The target was the 1,6-anhydro-N-acetylmuramyl-L-alanine amidase AmpD, from Citrobacter freundii.

Target sequence: MLLDEGWLAEARRVPSPHYDCRPDDENPSLLVVHNISLPPGEFGGPWIDALFTGTIDPNAHPYFAGIAHLRVSAHCLIRRDGEIVQYVPFDKRAWHAGVSSYQGRERCNDFSIGIELEGTDTLAYTDAQYQQLAAVTNALITRYPAIANNMTGHCNIAPERKTDPGPSFDWARFRALVTPSSHKEMT

Starting minibinder: SLEEYLEAKIHYYSQLISLYESAFEYIGEQEEISPEDRVLYEYYRRKLREFYREFRRYMRELRRLRQ

This is the structural model for those sequences.
Amino acid sequence: MLLDEGWLAEARRVPSPHYDCRPDDENPSLLVVHNISLPPGEFGGPWIDALFTGTIDPNAHPYFAGIAHLRVSAHCLIRRDGEIVQYVPFDKRAWHAGVSSYQGRERCNDFSIGIELEGTDTLAYTDAQYQQLAAVTNALITRYPAIANNMTGHCNIAPERKTDPGPSFDWARFRALVTPSSHKEMT
Amino acid sequence: SLEEYLEAKIHYYSQLISLYESAFEYIGEQEEISPEDRVLYEYYRRKLREFYREFRRYMRELRRLRQ
Repeated sequence: MLLDEGWLAEARRVPSPHYDCRPDDENPSLLVVHNISLPPGEFGGPWIDALFTGTIDPNAHPYFAGIAHLRVSAHCLIRRDGEIVQYVPFDKRAWHAGVSSYQGRERCNDFSIGIELEGTDTLAYTDAQYQQLAAVTNALITRYPAIANNMTGHCNIAPERKTDPGPSFDWARFRALVTPSSHKEMT
Repeated sequence: SLEEYLEAKIHYYSQLISLYESAFEYIGEQEEISPEDRVLYEYYRRKLREFYREFRRYMRELRRLRQ
């Protein structure tokens, strides 16, 4: 899996206006895993793309009226079938973390990459989602080596307020699929 | 089931908290906040307090059910 100027070559590109520059153009050093489903608990619709591009129809579902005006985004979405969608180039800041802290540093948007898994806290993620999340993560580690030791869930940077990616996300499985290439080069 | 209902409610509010906190922090980080964005910022703060209350209520009920 290849990066081209902050974009995944194998992702469906859906450019979002919901991004800005990272302070001092800092390289990202943290991966934050989220989940999302729109409407809640439902999969497959156009609504996540629409939310993260600011084009969601507030009248298409009762849930959307309260969120259509929000300036929010993530870098990528991995759908149930493993389709990768990218909204924001990785060197730019997406608006995904909220009020957050990681290892004593606040404002995690400034230094993190946000990847959404289409899903819920309690439904198992698909094999395709684990494989694709690991593939994207390995590409990110090659470009941004600090990520190899800095991968976390949204719930961990905003404890007691957030639950995603939920207990259904198998961290041990995910970490086993991530093989930093720098380890092999060092031997 | 009651457990499934509580799990759905928790997810519903956790997702709202996630989205609203993101928008709230974006506005709060701006060096200059327009009058329109200041109104939104206060609105998001009030909604977040509501969402936190509901989230914590359902979490307590789920913990009681699972004990």

Nothing here was measured; every structure and every outcome is a prediction.

## Mutant 1

We begin with H to F at position 11 and Q to E at position 30, for which predicted binding moved slightly downward. The binder's H11 had hydrogen-bonded to target S37. Phenylalanine could not, although it rested against target P40 and T120. Position 30, in a loop, made no lasting contact either way.

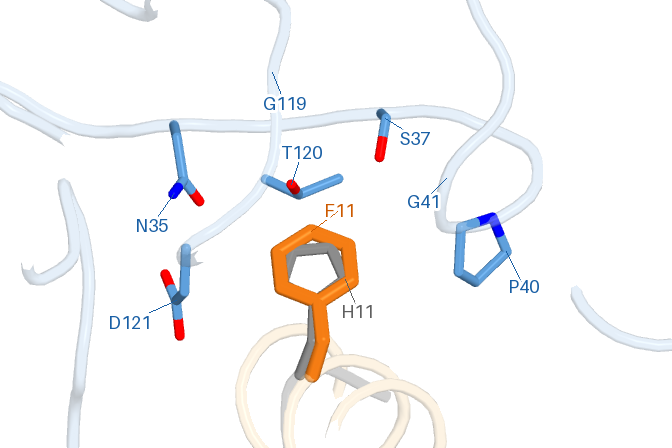
H to F at position 11 near target S37, P40 and T120, with the old side chain gray, the new one orange and target residues blue. Here and below, any dashes link polar atoms that lie close in one sampled model; the text counts only contacts that most of the models share.

## Mutant 2

With H to Y at position 11 and S to N at position 22, predicted binding stayed about level. Tyrosine kept the bond to target S37 and reached the backbone of S37 and G119. Asparagine exchanged a backbone bond to target W95 for one to G98. Hydrogen bonds lost by binder S14 and Q15 may have offset the gains.

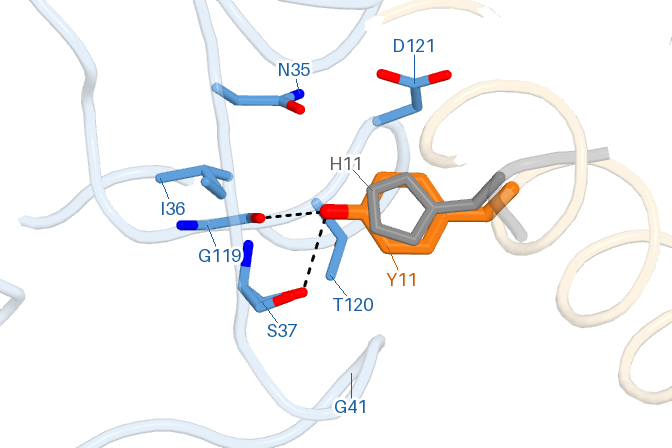
H to Y at position 11, beside target S37, G119 and T120.

## Mutant 3

The sequence containing V to A at position 39, L to Y at position 40 and Y to E at position 43 was predicted to bind about as tightly as the running best. These second-helix positions had little contact with the target, which may explain their tolerance, although the new Y40 leaned on target H69.

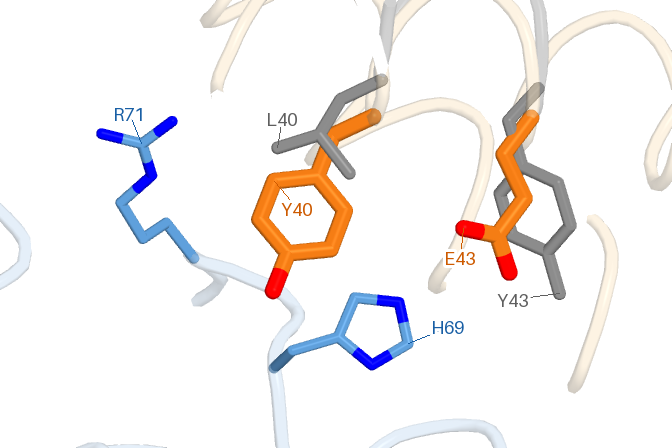
L to Y at position 40 and Y to E at position 43, with target H69 and R71.

## Mutant 4

After S to Y at position 14, Y to N at position 26 and E to L at position 29, the modelled binder held on far more loosely. Y14 still hydrogen-bonded to target T163 and D164, but binder I17 lost its hold on that loop. N26 no longer reached target R71, and uncharged L29 gave up salt bridges to target R93 and R107. Any of these could have contributed.

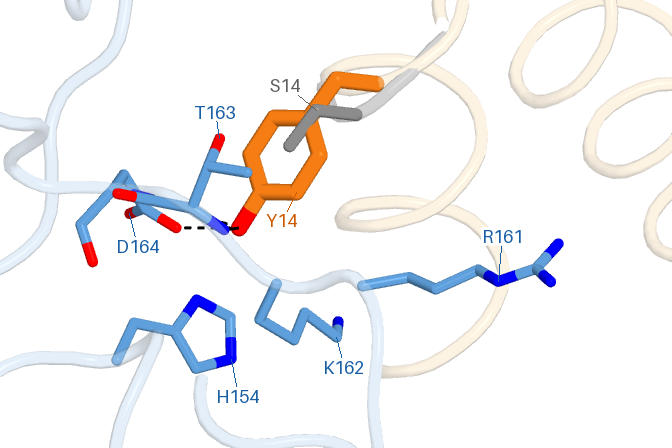
S to Y at position 14, near target K162, T163 and D164.

## Mutant 5

Per the model, S to N at position 22 with Y to N at position 26 probably impaired recognition slightly. N22 added hydrogen bonds to target A97, G98 and N109. N26 touched target W95 but not R71, so losing the broad aromatic ring may have outweighed those bonds.

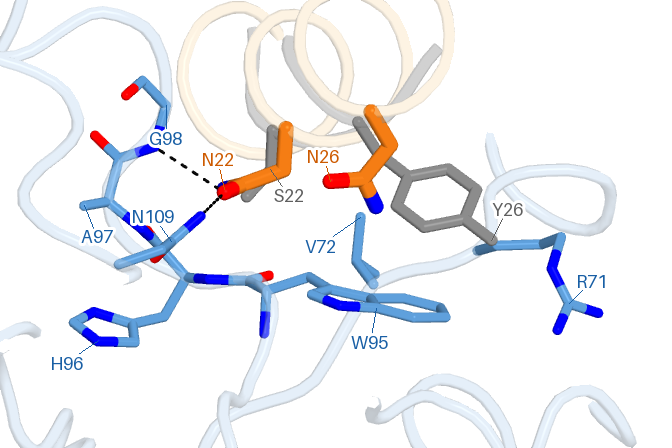
S to N at position 22 and Y to N at position 26, among target R71, W95, H96 and N109.

## Mutant 6

Next came Q to L at position 15, E to W at position 21 and F to R at position 55, a mutant predicted to bind far more loosely. It could not be placed reliably on the target, so we can reason only from the old contacts. Q15 had hydrogen-bonded to target S37 and Y63, while E21 had paired with target R161 and F55 had lain against it. Removing that negative partner and adding a positive neighbor was plausibly costly.

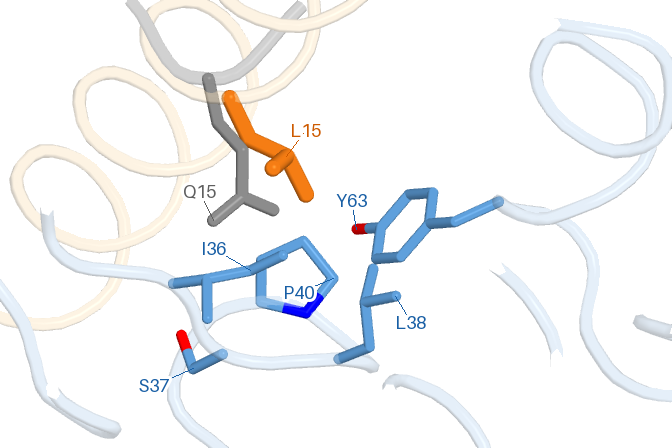
Q to L at position 15, with target S37, L38 and Y63.

## Mutant 7

For E to W at position 29 with D to G at position 37, the direction of predicted binding was downward. Salt bridges disappeared between E29 and target R93 and R107, and between D37 and target R71. Tryptophan still touched R93 and R107 but offered no opposite charge, and glycine may also have loosened the second helix.

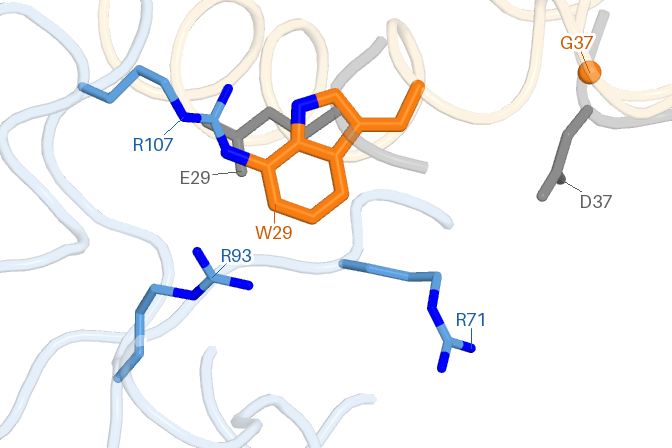
E to W at position 29 and D to G at position 37, with target R71, R93 and R107.

## Mutant 8

With I to V at position 10, L to F at position 19 and L to Y at position 40, predicted binding went up slightly. Leucine at 19 had touched target L51 and I67; the larger ring also reached I36, L38 and V72. Positions 10 and 40 made little or no contact, so fuller hydrophobic packing was a plausible, unproven cause. This mutant replaced the start as the running best.

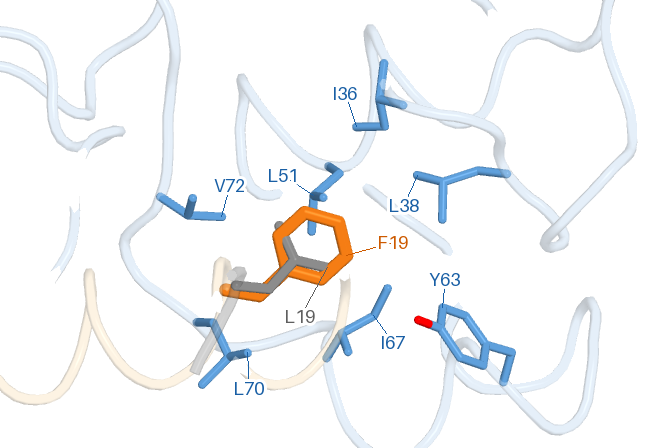
L to F at position 19, among target I36, L38, L51, I67 and V72.

## Mutant 9

The sequence containing F to L at position 19 and Y to R at position 26 bound with essentially unchanged tightness in the prediction. Leucine retreated to target L51 and I67. Arginine stayed against target W95 and formed a salt bridge with target D20, possibly compensating, though it also approached the target's positive R93.

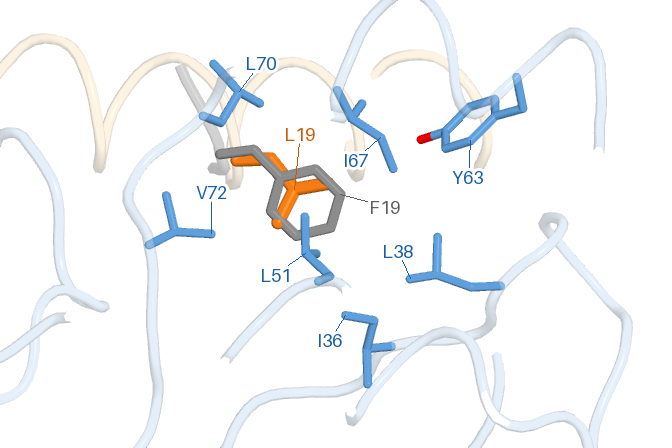
F to L at position 19, with target L38, L51 and I67.

## Mutant 10

After H to F at position 11 and Y to R at position 26, the binder was expected to hold on about as tightly as the running best. F11 again lacked the bond to target S37. R26 lay along target R71 and W95, its long side chain perhaps standing in for the ring despite sharing R71's charge.

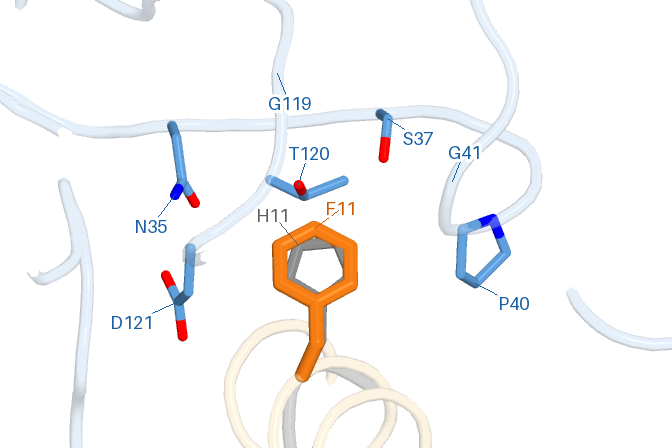
H to F at position 11, beside target S37, P40 and T120.

## Mutant 11

According to the model, S to M at position 22, A to Y at position 23 and Y to R at position 26 together probably impaired recognition. Methionine touched more of the target but lacked serine's hydrogen bond to the W95 backbone. Tyrosine only grazed target L70, where alanine had sat snugly, suggesting that this stretch suited smaller residues.

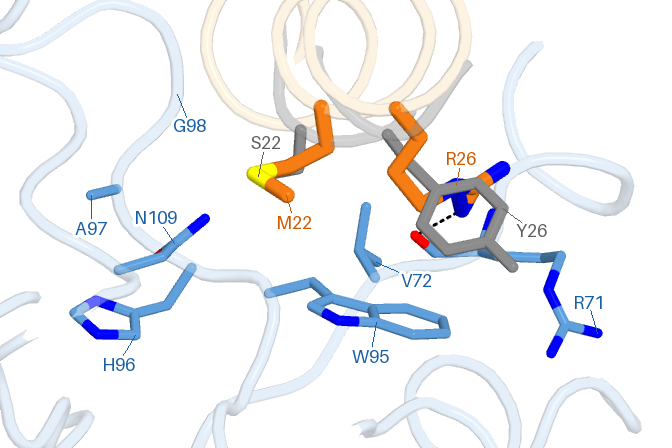
S to M at position 22 and Y to R at position 26, near target R71, V72 and W95.

## Mutant 12

V to I at position 10 with F to L at position 19 left predicted binding on par with the running best. Either residue at 10 just brushed target T163, and L19 kept only target L51. Losing so much packing at no evident cost cautions us against crediting F19 alone for the earlier gain.

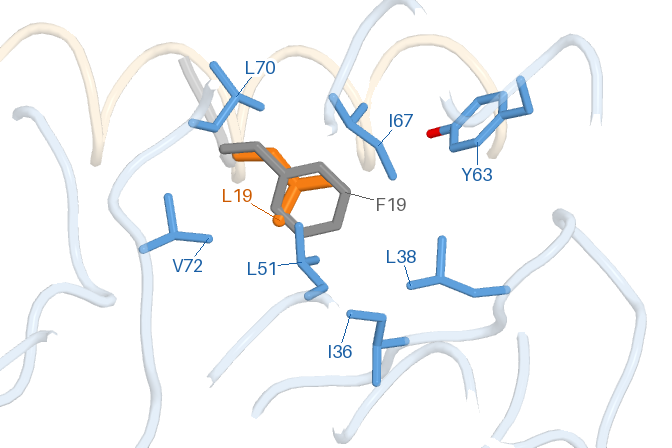
F to L at position 19, amid target I36, L51 and V72.

## Mutant 13

For H to Y at position 11, S to N at position 22 and Y to R at position 43, predicted binding showed no clear movement. Y11 added bonds to the target backbone at S37 and G119, N22 bonded to target H96 through G98 and to N109, and R43 found no steady partner. The extra hydrogen bonds brought no evident benefit.

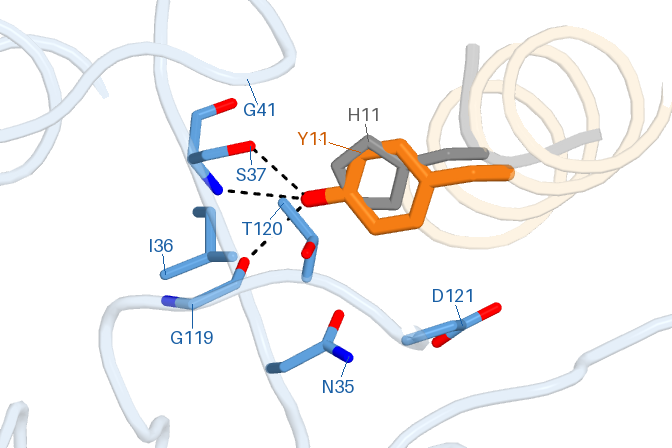
H to Y at position 11, near target S37, G119 and T120.

## Mutant 14

With H to L at position 11, Y to N at position 26 and F to Y at position 55, computed binding went down. Each substitution gave something up: L11 the bond to target S37, N26 the contact with target R71, and Y55 the packing against target R161. Their shares could not be separated.

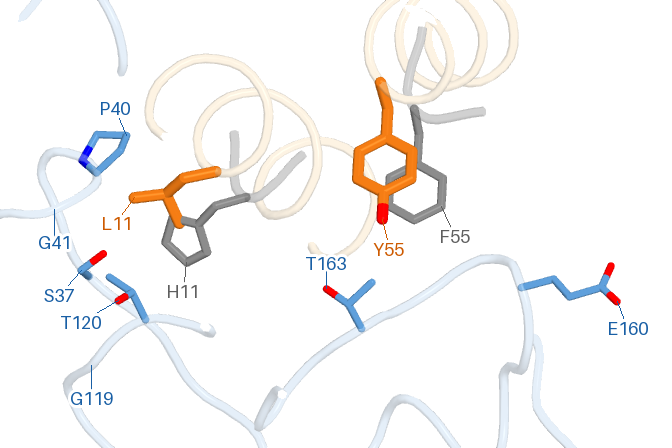
H to L at position 11 and F to Y at position 55, with target S37, P40, T120 and T163.

## Mutant 15

The sequence containing V to I at position 10 and S to N at position 14 was predicted to bind more tightly. In the running best, S14 had hydrogen-bonded only to target K162. Asparagine's longer amide, both donor and acceptor, kept that partner and added T163 and D164. Since I10 hardly met the target, N14 was the likelier cause. Both substitutions were carried forward.

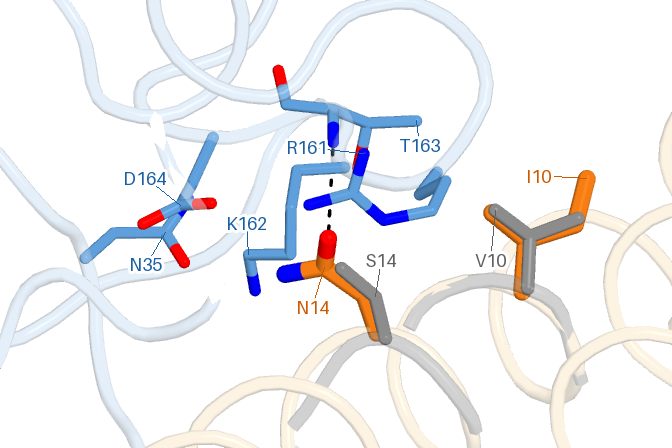
S to N at position 14 and V to I at position 10, beside target K162, T163 and D164.

## Mutant 16

After F to L at position 19 and Y to R at position 26, the modelled binder held on more loosely than the new running best. L19 lost target I36, L38 and V72, while R26 sat near target R71 without the D20 salt bridge seen in mutant 9. Binder N14 also lost its bond to target D164. These differences may explain why a previously neutral pair now carried a cost.

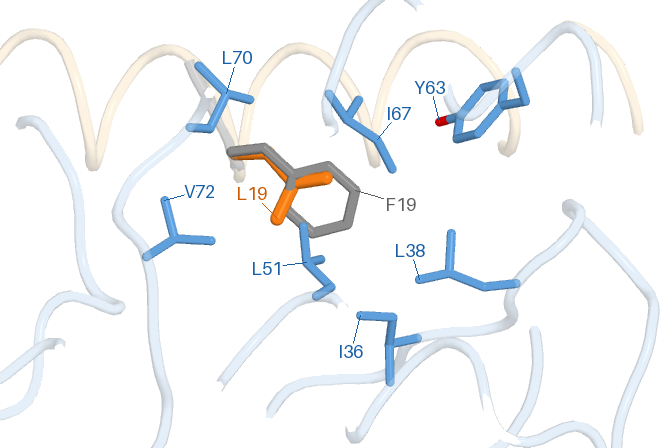
F to L at position 19, near target I36, L38 and V72.

## Mutant 17

Per the model, S to G at position 18 with E to V at position 25 probably enhanced recognition slightly. Glycine gave up a hydrogen bond to target K162, and valine met target G98 and V99 just as glutamate had. A nonpolar side chain may have suited that patch better, but the contacts did not really explain the gain. This became the running best.

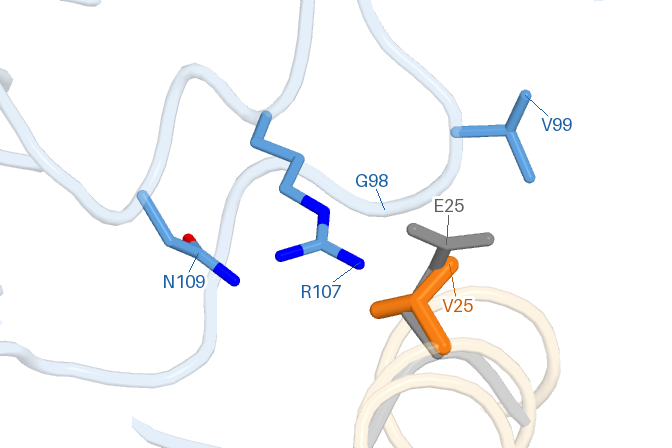
E to V at position 25, beside target G98 and V99.

## Mutant 18

Y to R at position 26 with E to Q at position 36 gave a binder predicted to be on par with the running best. Arginine stayed against target W95 but no longer nestled against the like-charged R71, at no apparent cost. Position 36 had no lasting contact before or after.

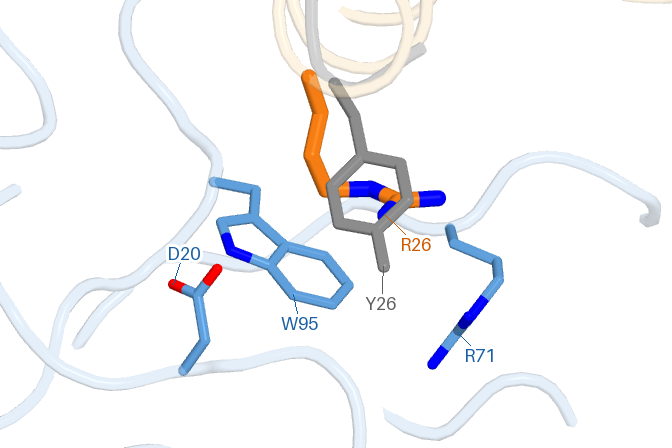
Y to R at position 26, with target D20, R71 and W95.

## What the predictions favor

The overall best was mutant 17, predicted to bind far better than the start, with a confidently modelled interface. It carried S to N at position 14, S to G at position 18, L to F at position 19, E to V at position 25 and L to Y at position 40.

Final sequence: SLEEYLEAKIHYYNQLIGFYESAFVYIGEQEEISPEDRVYYEYYRRKLREFYREFRRYMRELRRLRQ

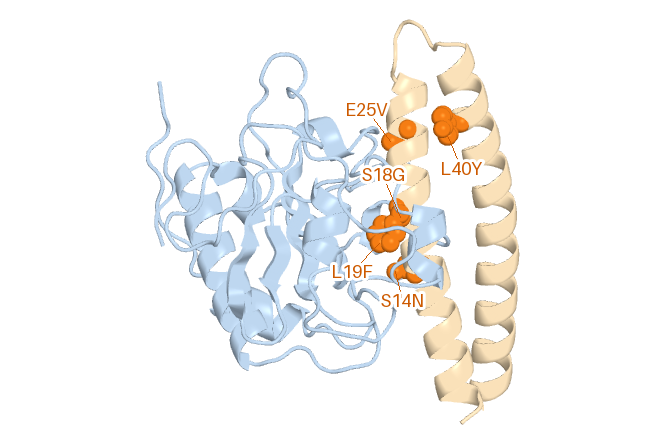
The whole final complex, with the target pale blue, the binder pale orange and side chains that differ from the start as orange spheres.

So what does this target want? The predictions favor an interface carried by the binder's first helix, supported by Y44, Y52 and F55 on the second. They favor an amide at 14 for the target's K162 to D164 loop, and a hydrophobic residue at 19, with phenylalanine packing more fully although leucine was often tolerated. Glycine at 18 and valine at 25 were modestly favored as a pair. Position 11 accepted aromatic rings, 22 serine or asparagine, and 26 tyrosine or, usually, arginine.

The cautions come from combined substitutions, so they are tentative. The predictions favor keeping binder Q15 for its hydrogen bonds, F55 against target R161, and binder E21 and E29 opposite the target's arginines. They argue against bulky residues at 14, 22 and 23, against shortening 26 to asparagine, and against stripping away the acidic side chains that pair with this target's positive charges.